The binder covered a surface of 50S ribosomal protein L21, from a Thermoleophilia bacterium, that consisted mostly of β-strands, along with loop and helical residues. Exposed hydrophobic side chains lay there among many lysines and arginines.

Target sequence: MYAVIEIAGKQQRVDQGRWFLVDQPEEQELETRVLLVVDGDKVVTGDDALKAKITLSKAGTVRIRGKRSMKFKTKEARSQKRMLGYRRTLVKVTCDKIAL

Starting minibinder, 63 residues: GDGENEDIEPQDLQAYVDRATEENAEWLIQVIQILLAGSDDPDERRWFRSLLRQLYARFYPNQ

Nothing was measured in the laboratory: all structures and effects on binding were a model's predictions. Each variant was made from the running best and compared with it.

## Variant 1: p.Asp40Tyr

This change replaced a loop aspartate with tyrosine. The starting design could not be placed reliably on the target, so the partners of binder Asp40 were unknown. With p.Asp40Tyr, the binder was predicted to bind about as tightly as before. Its placement remained uncertain, and the change was not kept.

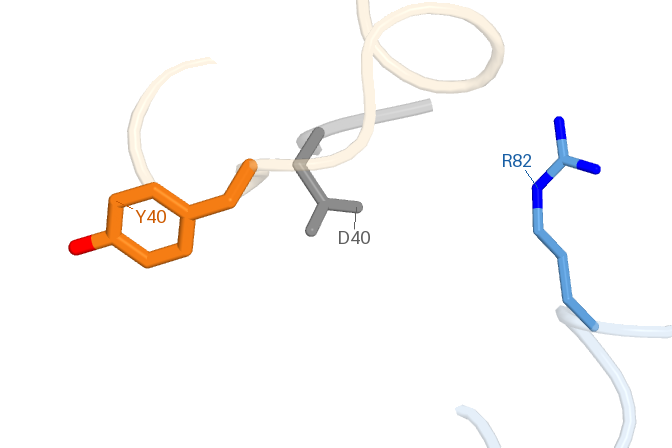
Binder change p.Asp40Tyr near target Arg82, with the old side chain gray, the new one orange and the target's residues blue. Dashes in these pictures mark polar contacts in a single prediction; the discussion ignores those that don't recur across predictions.

## Variant 2: p.Gln30Tyr

Binder Gln30, in helix 2, likewise had no assignable contacts. Given p.Gln30Tyr, the variant was expected to fall short of the running best in binding. It yielded no dependable arrangement to explain why, and the starting design stayed.

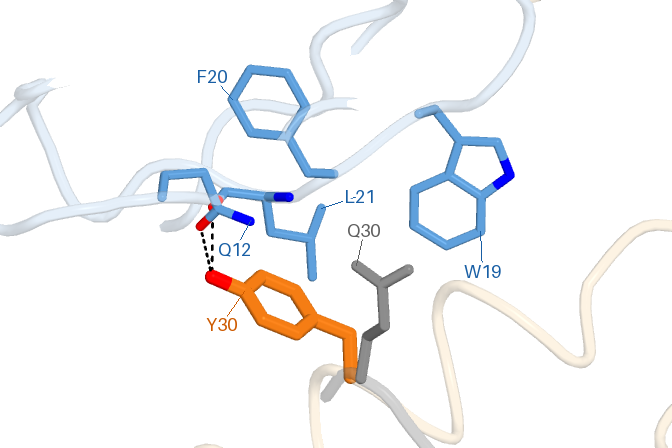
Binder change p.Gln30Tyr with target Gln12, Trp19, Phe20 and Leu21.

## Variant 3: p.Trp27Phe

A smaller aromatic residue replaced binder Trp27 in helix 2, whose partners were also unknown. In the computational screen, p.Trp27Phe was predicted to strengthen binding greatly. The binder now took a defined position, with Phe27 against target Trp19, Leu21 and Val62. A phenyl ring probably fitted this hydrophobic patch where the bulkier indole could not. This variant became the running best.

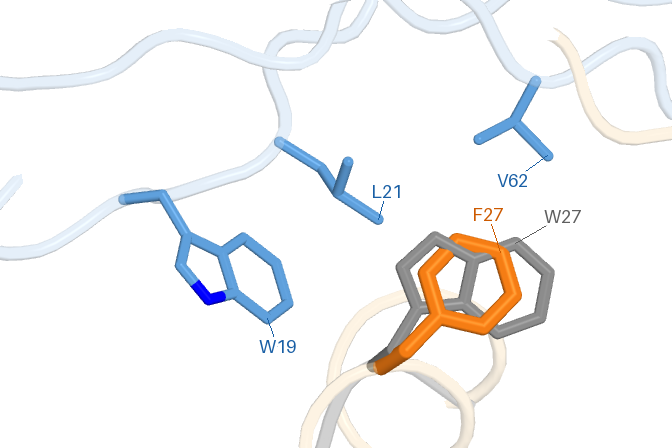
Binder change p.Trp27Phe with target Trp19, Leu21 and Val62.

## Variant 4: p.Asp2Pro

Binder Asp2, in the N-terminal loop, made no consistent contact with the target. When it became proline, predicted binding stayed roughly put. Proline found no lasting partner either, suggesting that this position contributed little, and Asp2 was retained.

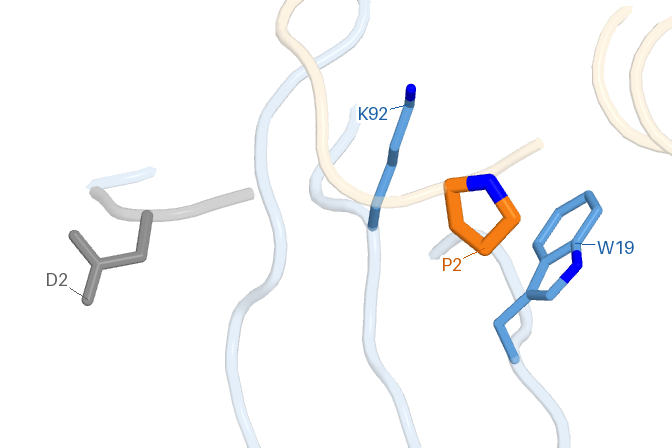
Binder change p.Asp2Pro with target Trp19 and Lys92, the old binder overlaid on the new pose.

## Variant 5: p.Asp7Trp + p.Leu35Phe

Binder Asp7, in strand 1, formed a salt bridge with target Arg65, while binder Leu35, in helix 2, rested against target Ile64 and Tyr86. Both became aromatic. The predicted effect on the binder's hold was a marked loosening. The variant no longer had a reliable position on the target and was dropped. Loss of the charge pair, crowding by the larger rings, or both could have been responsible.

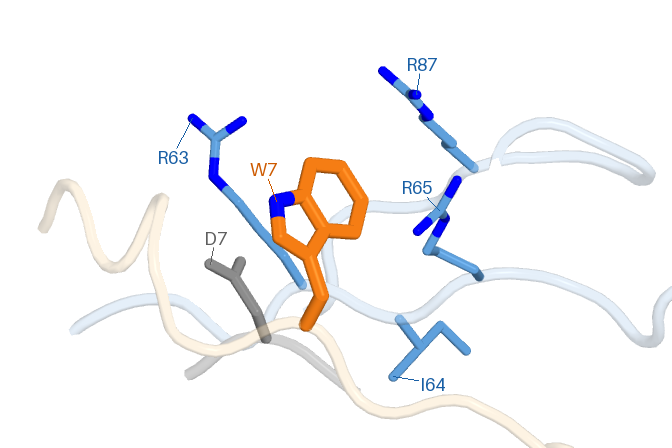
Binder change p.Asp7Trp with target Arg63, Ile64, Arg65 and Arg87.

## Variant 6: p.Ile34Leu + p.Phe48Tyr

Binder Ile34, in helix 2, touched target Leu21, Asp23 and Leu90, and binder Phe48, in helix 3, lay against target Met83. As a result of p.Ile34Leu + p.Phe48Tyr, much predicted affinity was lost.

Leu34 still reached target Leu21 and Leu90 but not Asp23. Neither Tyr48 nor binder Glu44 held on to target Met83, although binder Ile8 gained contact with target Val62. The added hydroxyl may have been unwelcome beside the nonpolar methionine, but its effect could not be separated from the altered branching at position 34. Neither change was kept.

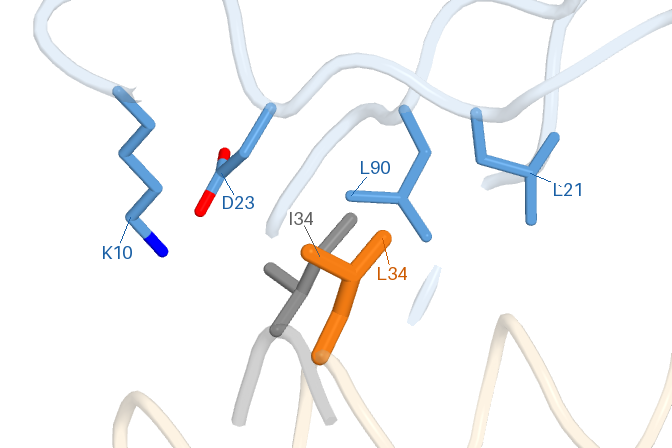
Binder change p.Ile34Leu with target Lys10, Leu21, Asp23 and Leu90.

## Variant 7: p.Ala37Asp + p.Gly38Ala

Binder Ala37 and Gly38, neighbours in helix 2, had no persistent target partners. With p.Ala37Asp + p.Gly38Ala, the binder was predicted to bind more tightly. Asp37 formed a salt bridge with target Lys10, and Ala38 just grazed target Arg88. The charge pair was a plausible contributor, but alanine also favors helices more than glycine does, so neither change could take sole credit. Both entered the running best.

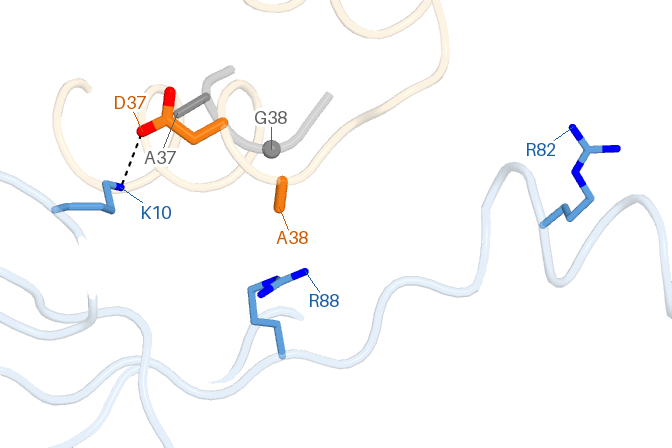
Binder changes p.Ala37Asp + p.Gly38Ala with target Lys10, Arg82 and Arg88.

## Variant 8: p.Gly3Ile + p.Ile34Tyr

Binder Gly3, in a loop, brushed target Ala59 and Gly60, while binder Ile34 sat against target Leu21, Asp23 and Leu90. Given p.Gly3Ile + p.Ile34Tyr, the variant was expected to bind less well than the running best.

Ile3 met target Gly60. Tyr34 hydrogen-bonded to target Asp23 and Arg88 and also touched Ile64 and Leu90, and binder Asp7 and Glu44 gained contacts with target Arg63 and Arg82, respectively. However, binder Phe27 and Gln30 both lost their hold on target Leu21. The large ring may have shifted helix 2, though the loop change could also have mattered. The pair was discarded.

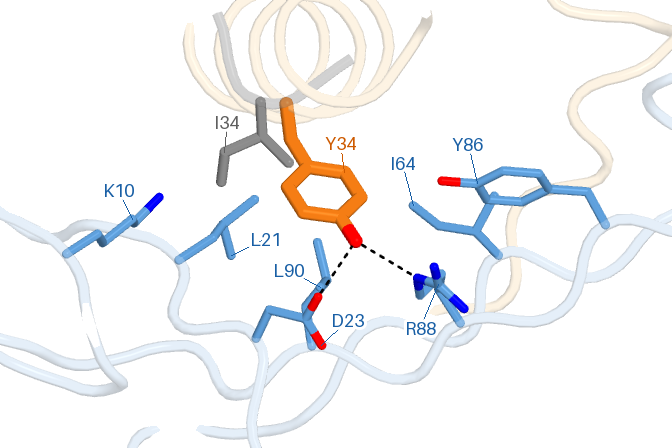
Binder change p.Ile34Tyr with target residues including Leu21, Asp23, Ile64, Arg88 and Leu90.

## Variant 9: p.Ala38Glu

Binder Ala38, in helix 2, made only glancing contact with target Arg88. In the screen, p.Ala38Glu was predicted to weaken binding. Glu38 lay against that arginine but also approached target Asp23. Repulsion between the carboxylates probably outweighed new links from binder Asp7 to target Arg63 and from binder Glu44 to target Ser79. Alanine stayed.

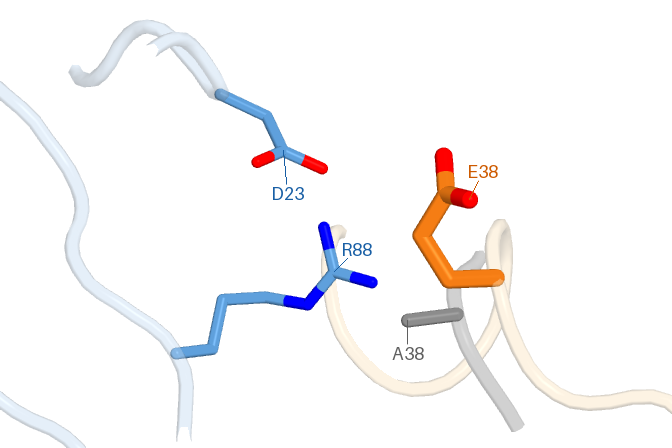
Binder change p.Ala38Glu with target Asp23 and Arg88.

## Variant 10: p.Ile34Phe

Here binder Ile34, which touched target Leu21, Asp23 and Leu90, was changed alone. When it became phenylalanine, predicted binding went down sharply.

The ring contacted target Asp23, Ile64, Arg88 and Leu90, but not Leu21. Binder Phe27 also left that leucine, and the hydrogen bond from binder Gln30 moved from the backbone of target Leu21 to that of Trp19. Both aromatic replacements thus seemed to pry helix 2 away from Leu21. The tyrosine variant may have suffered less because of its hydrogen bonds or its accompanying change. Ile34 was retained.

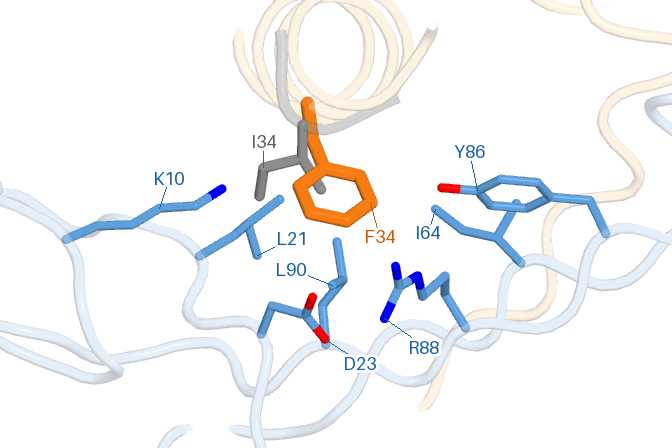
Binder change p.Ile34Phe with target residues including Leu21, Asp23, Ile64, Arg88 and Leu90.

## Variant 11: p.Pro10Asp

Binder Pro10, in the loop after strand 1, nestled against target Ile64, Arg65, Gly66 and Tyr86. The change to aspartate left the binder with a looser predicted hold. Asp10 made a backbone-to-backbone hydrogen bond with target Arg65 and bonded to the backbone of Lys67, while binder Ile8 and Val31 picked up target Val62 and Ile64, respectively. These gains apparently did not repay the loss of proline's nonpolar packing, and the change was rejected.

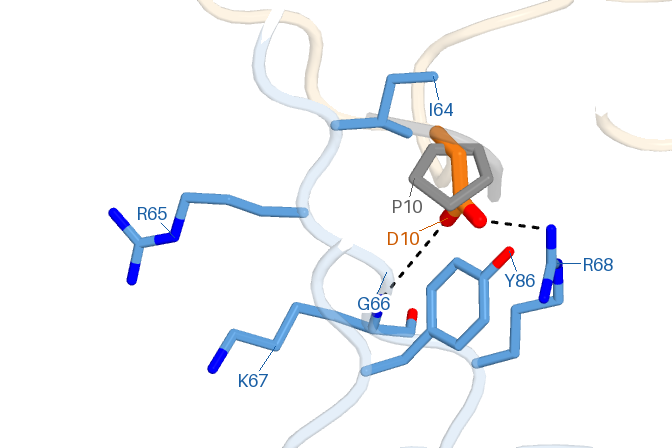
Binder change p.Pro10Asp with target residues including Ile64, Arg65, Gly66, Lys67 and Tyr86.

## Variant 12: p.Glu26Phe

Binder Glu26, in helix 2, formed a salt bridge with target Arg18. As a result of p.Glu26Phe, predicted affinity fell. Phe26 leaned on target Trp19, and binder Asp7 paired with target Arg63, but the bridge to Arg18 was gone. That charge pair was probably worth more than an aromatic contact here, and glutamate stayed.

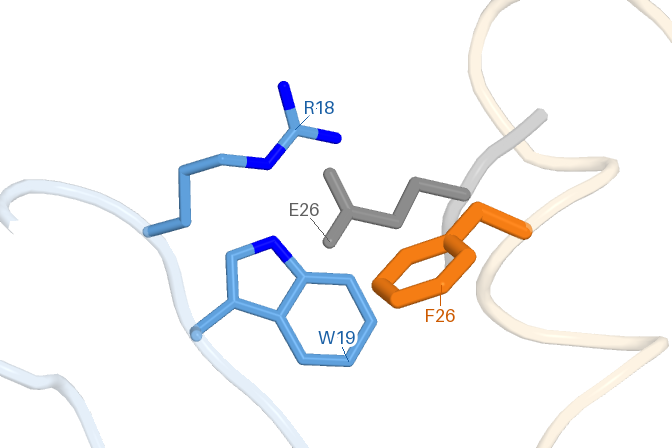
Binder change p.Glu26Phe with target Arg18 and Trp19.

## Variant 13: p.Pro10Val

Valine replaced binder Pro10, the loop residue lying on target Ile64, Arg65, Gly66 and Tyr86. With p.Pro10Val, the modelled binder appeared to bind about as tightly as the running best. Val10 kept contact with target Gly66 and Tyr86 and made a backbone hydrogen bond with Arg65, and binder Ile8 reached target Val62. Set beside the aspartate result, this suggested that compact nonpolar packing mattered more than the proline ring itself. Pro10 was kept.

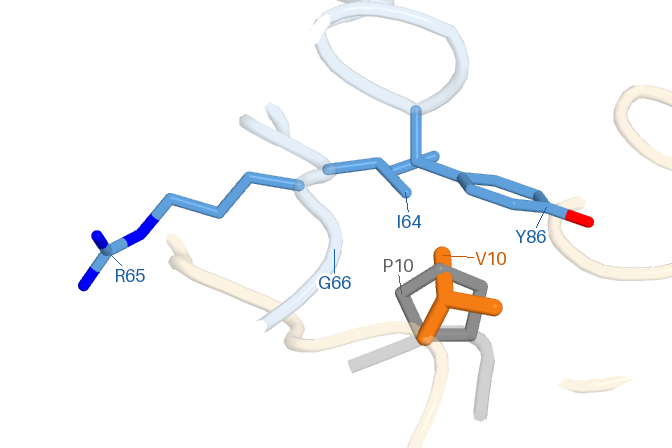
Binder change p.Pro10Val with target Ile64, Arg65, Gly66 and Tyr86.

## Variant 14: p.Phe27His

Binder Phe27, in helix 2, covered target Trp19, Leu21 and Val62. Given p.Phe27His, the variant was expected to fall far short of the running best in binding. His27 still touched target Trp19 and Leu21 but missed Val62, which binder Ile8 now contacted. Histidine was probably too small and polar for a patch where tryptophan had seemed too large. Phenylalanine remained.

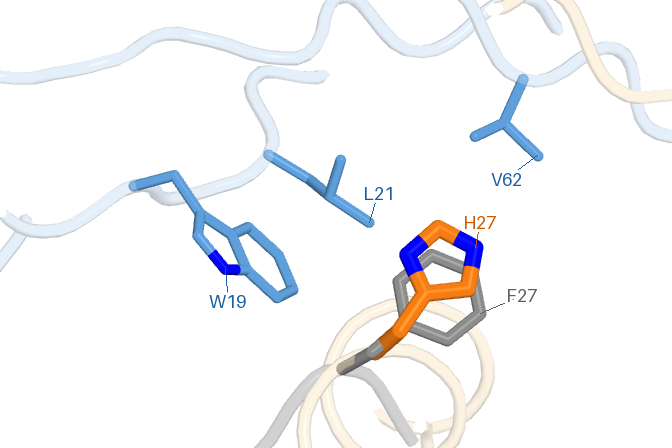
Binder change p.Phe27His with target Trp19, Leu21 and Val62.

## Variant 15: p.Gly1Tyr

Binder Gly1, at the tip of the N-terminal loop, had no regular target partner. When it became tyrosine, predicted binding went down. Tyr1 gained a backbone hydrogen bond to target Lys92, so the contacts did not explain the result. The change was dropped.

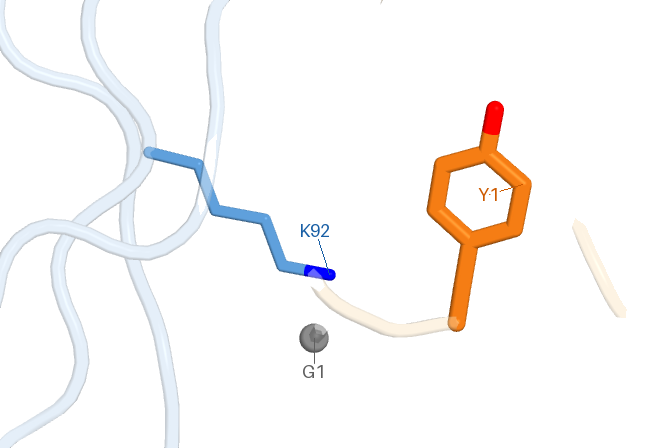
Binder change p.Gly1Tyr with target Lys92, the old binder overlaid on the new pose.

## Variant 16: p.Gln11Glu

Binder Gln11, in the loop after strand 1, rested against target Lys67. The change to glutamate gave a tighter predicted hold. Glu11 touched target Gly66, Lys67, Met70 and Gln80 and hydrogen-bonded to the Lys67 backbone. Binder Asp12 gained a salt bridge with that lysine, and binder Asp43 a backbone hydrogen bond to target Ser79. Added negative charge, with little difference in shape, probably drew the loop toward this basic region. The change was carried forward.

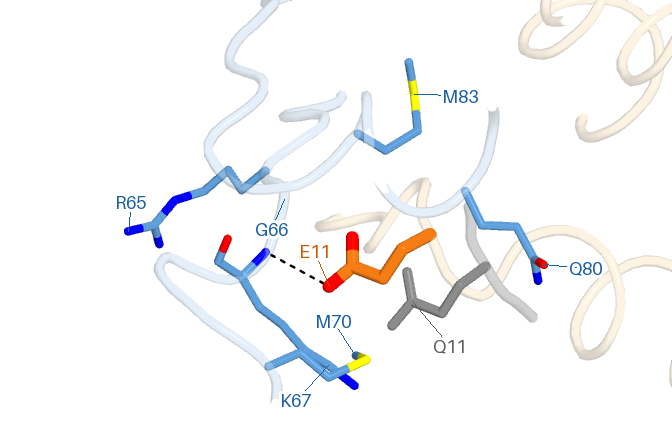
Binder change p.Gln11Glu with target residues including Gly66, Lys67, Met70 and Gln80.

## The design and its interface

The overall best was variant 16, carrying p.Gln11Glu + p.Trp27Phe + p.Ala37Asp + p.Gly38Ala. It had a confidently modelled interface and was predicted to bind far better than the starting design.

Final sequence: GDGENEDIEPEDLQAYVDRATEENAEFLIQVIQILLDASDDPDERRWFRSLLRQLYARFYPNQ

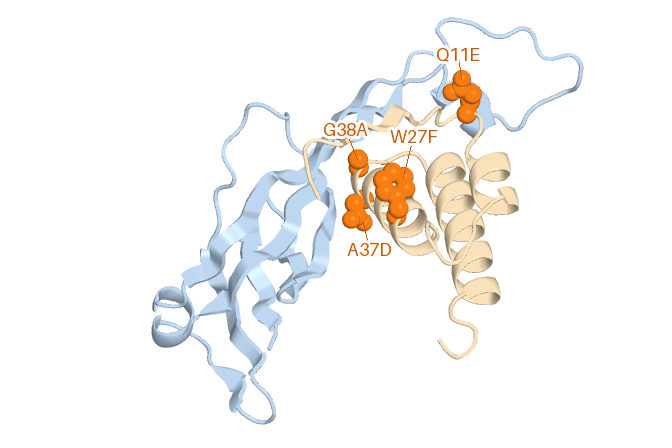
The whole final complex, with the target pale blue, the binder pale orange and side chains that differ from the start as orange spheres.

The predictions favored a closely fitted hydrophobic centre: phenylalanine at binder position 27, on target Trp19, Leu21 and Val62, and isoleucine at 34, on target Leu21 and Leu90, with binder Gln30 bonding to the Leu21 backbone. Binder position 10 suited a compact nonpolar residue, proline or valine. Binder Leu35 covered target Ile64 and Tyr86, and binder Phe48 met target Met83, though neither was changed alone. Alongside, binder Glu4, Glu6 and Ile8 paired backbone to backbone with the target strand from Ala59 to Arg65.

Around this centre, the predictions favored acidic side chains near the target's basic ones: binder Glu11 and Asp12 by target Lys67, Glu26 by target Arg18, and Asp37, tested together with Ala38, by target Lys10. Binder Asp41 and Glu44 likewise paired with target Arg82. The predictions disfavored a larger or more polar ring at binder position 27, aromatic residues at 26 or 34, aspartate at 10, and glutamate at 38, where even this largely basic surface presented an acid of its own.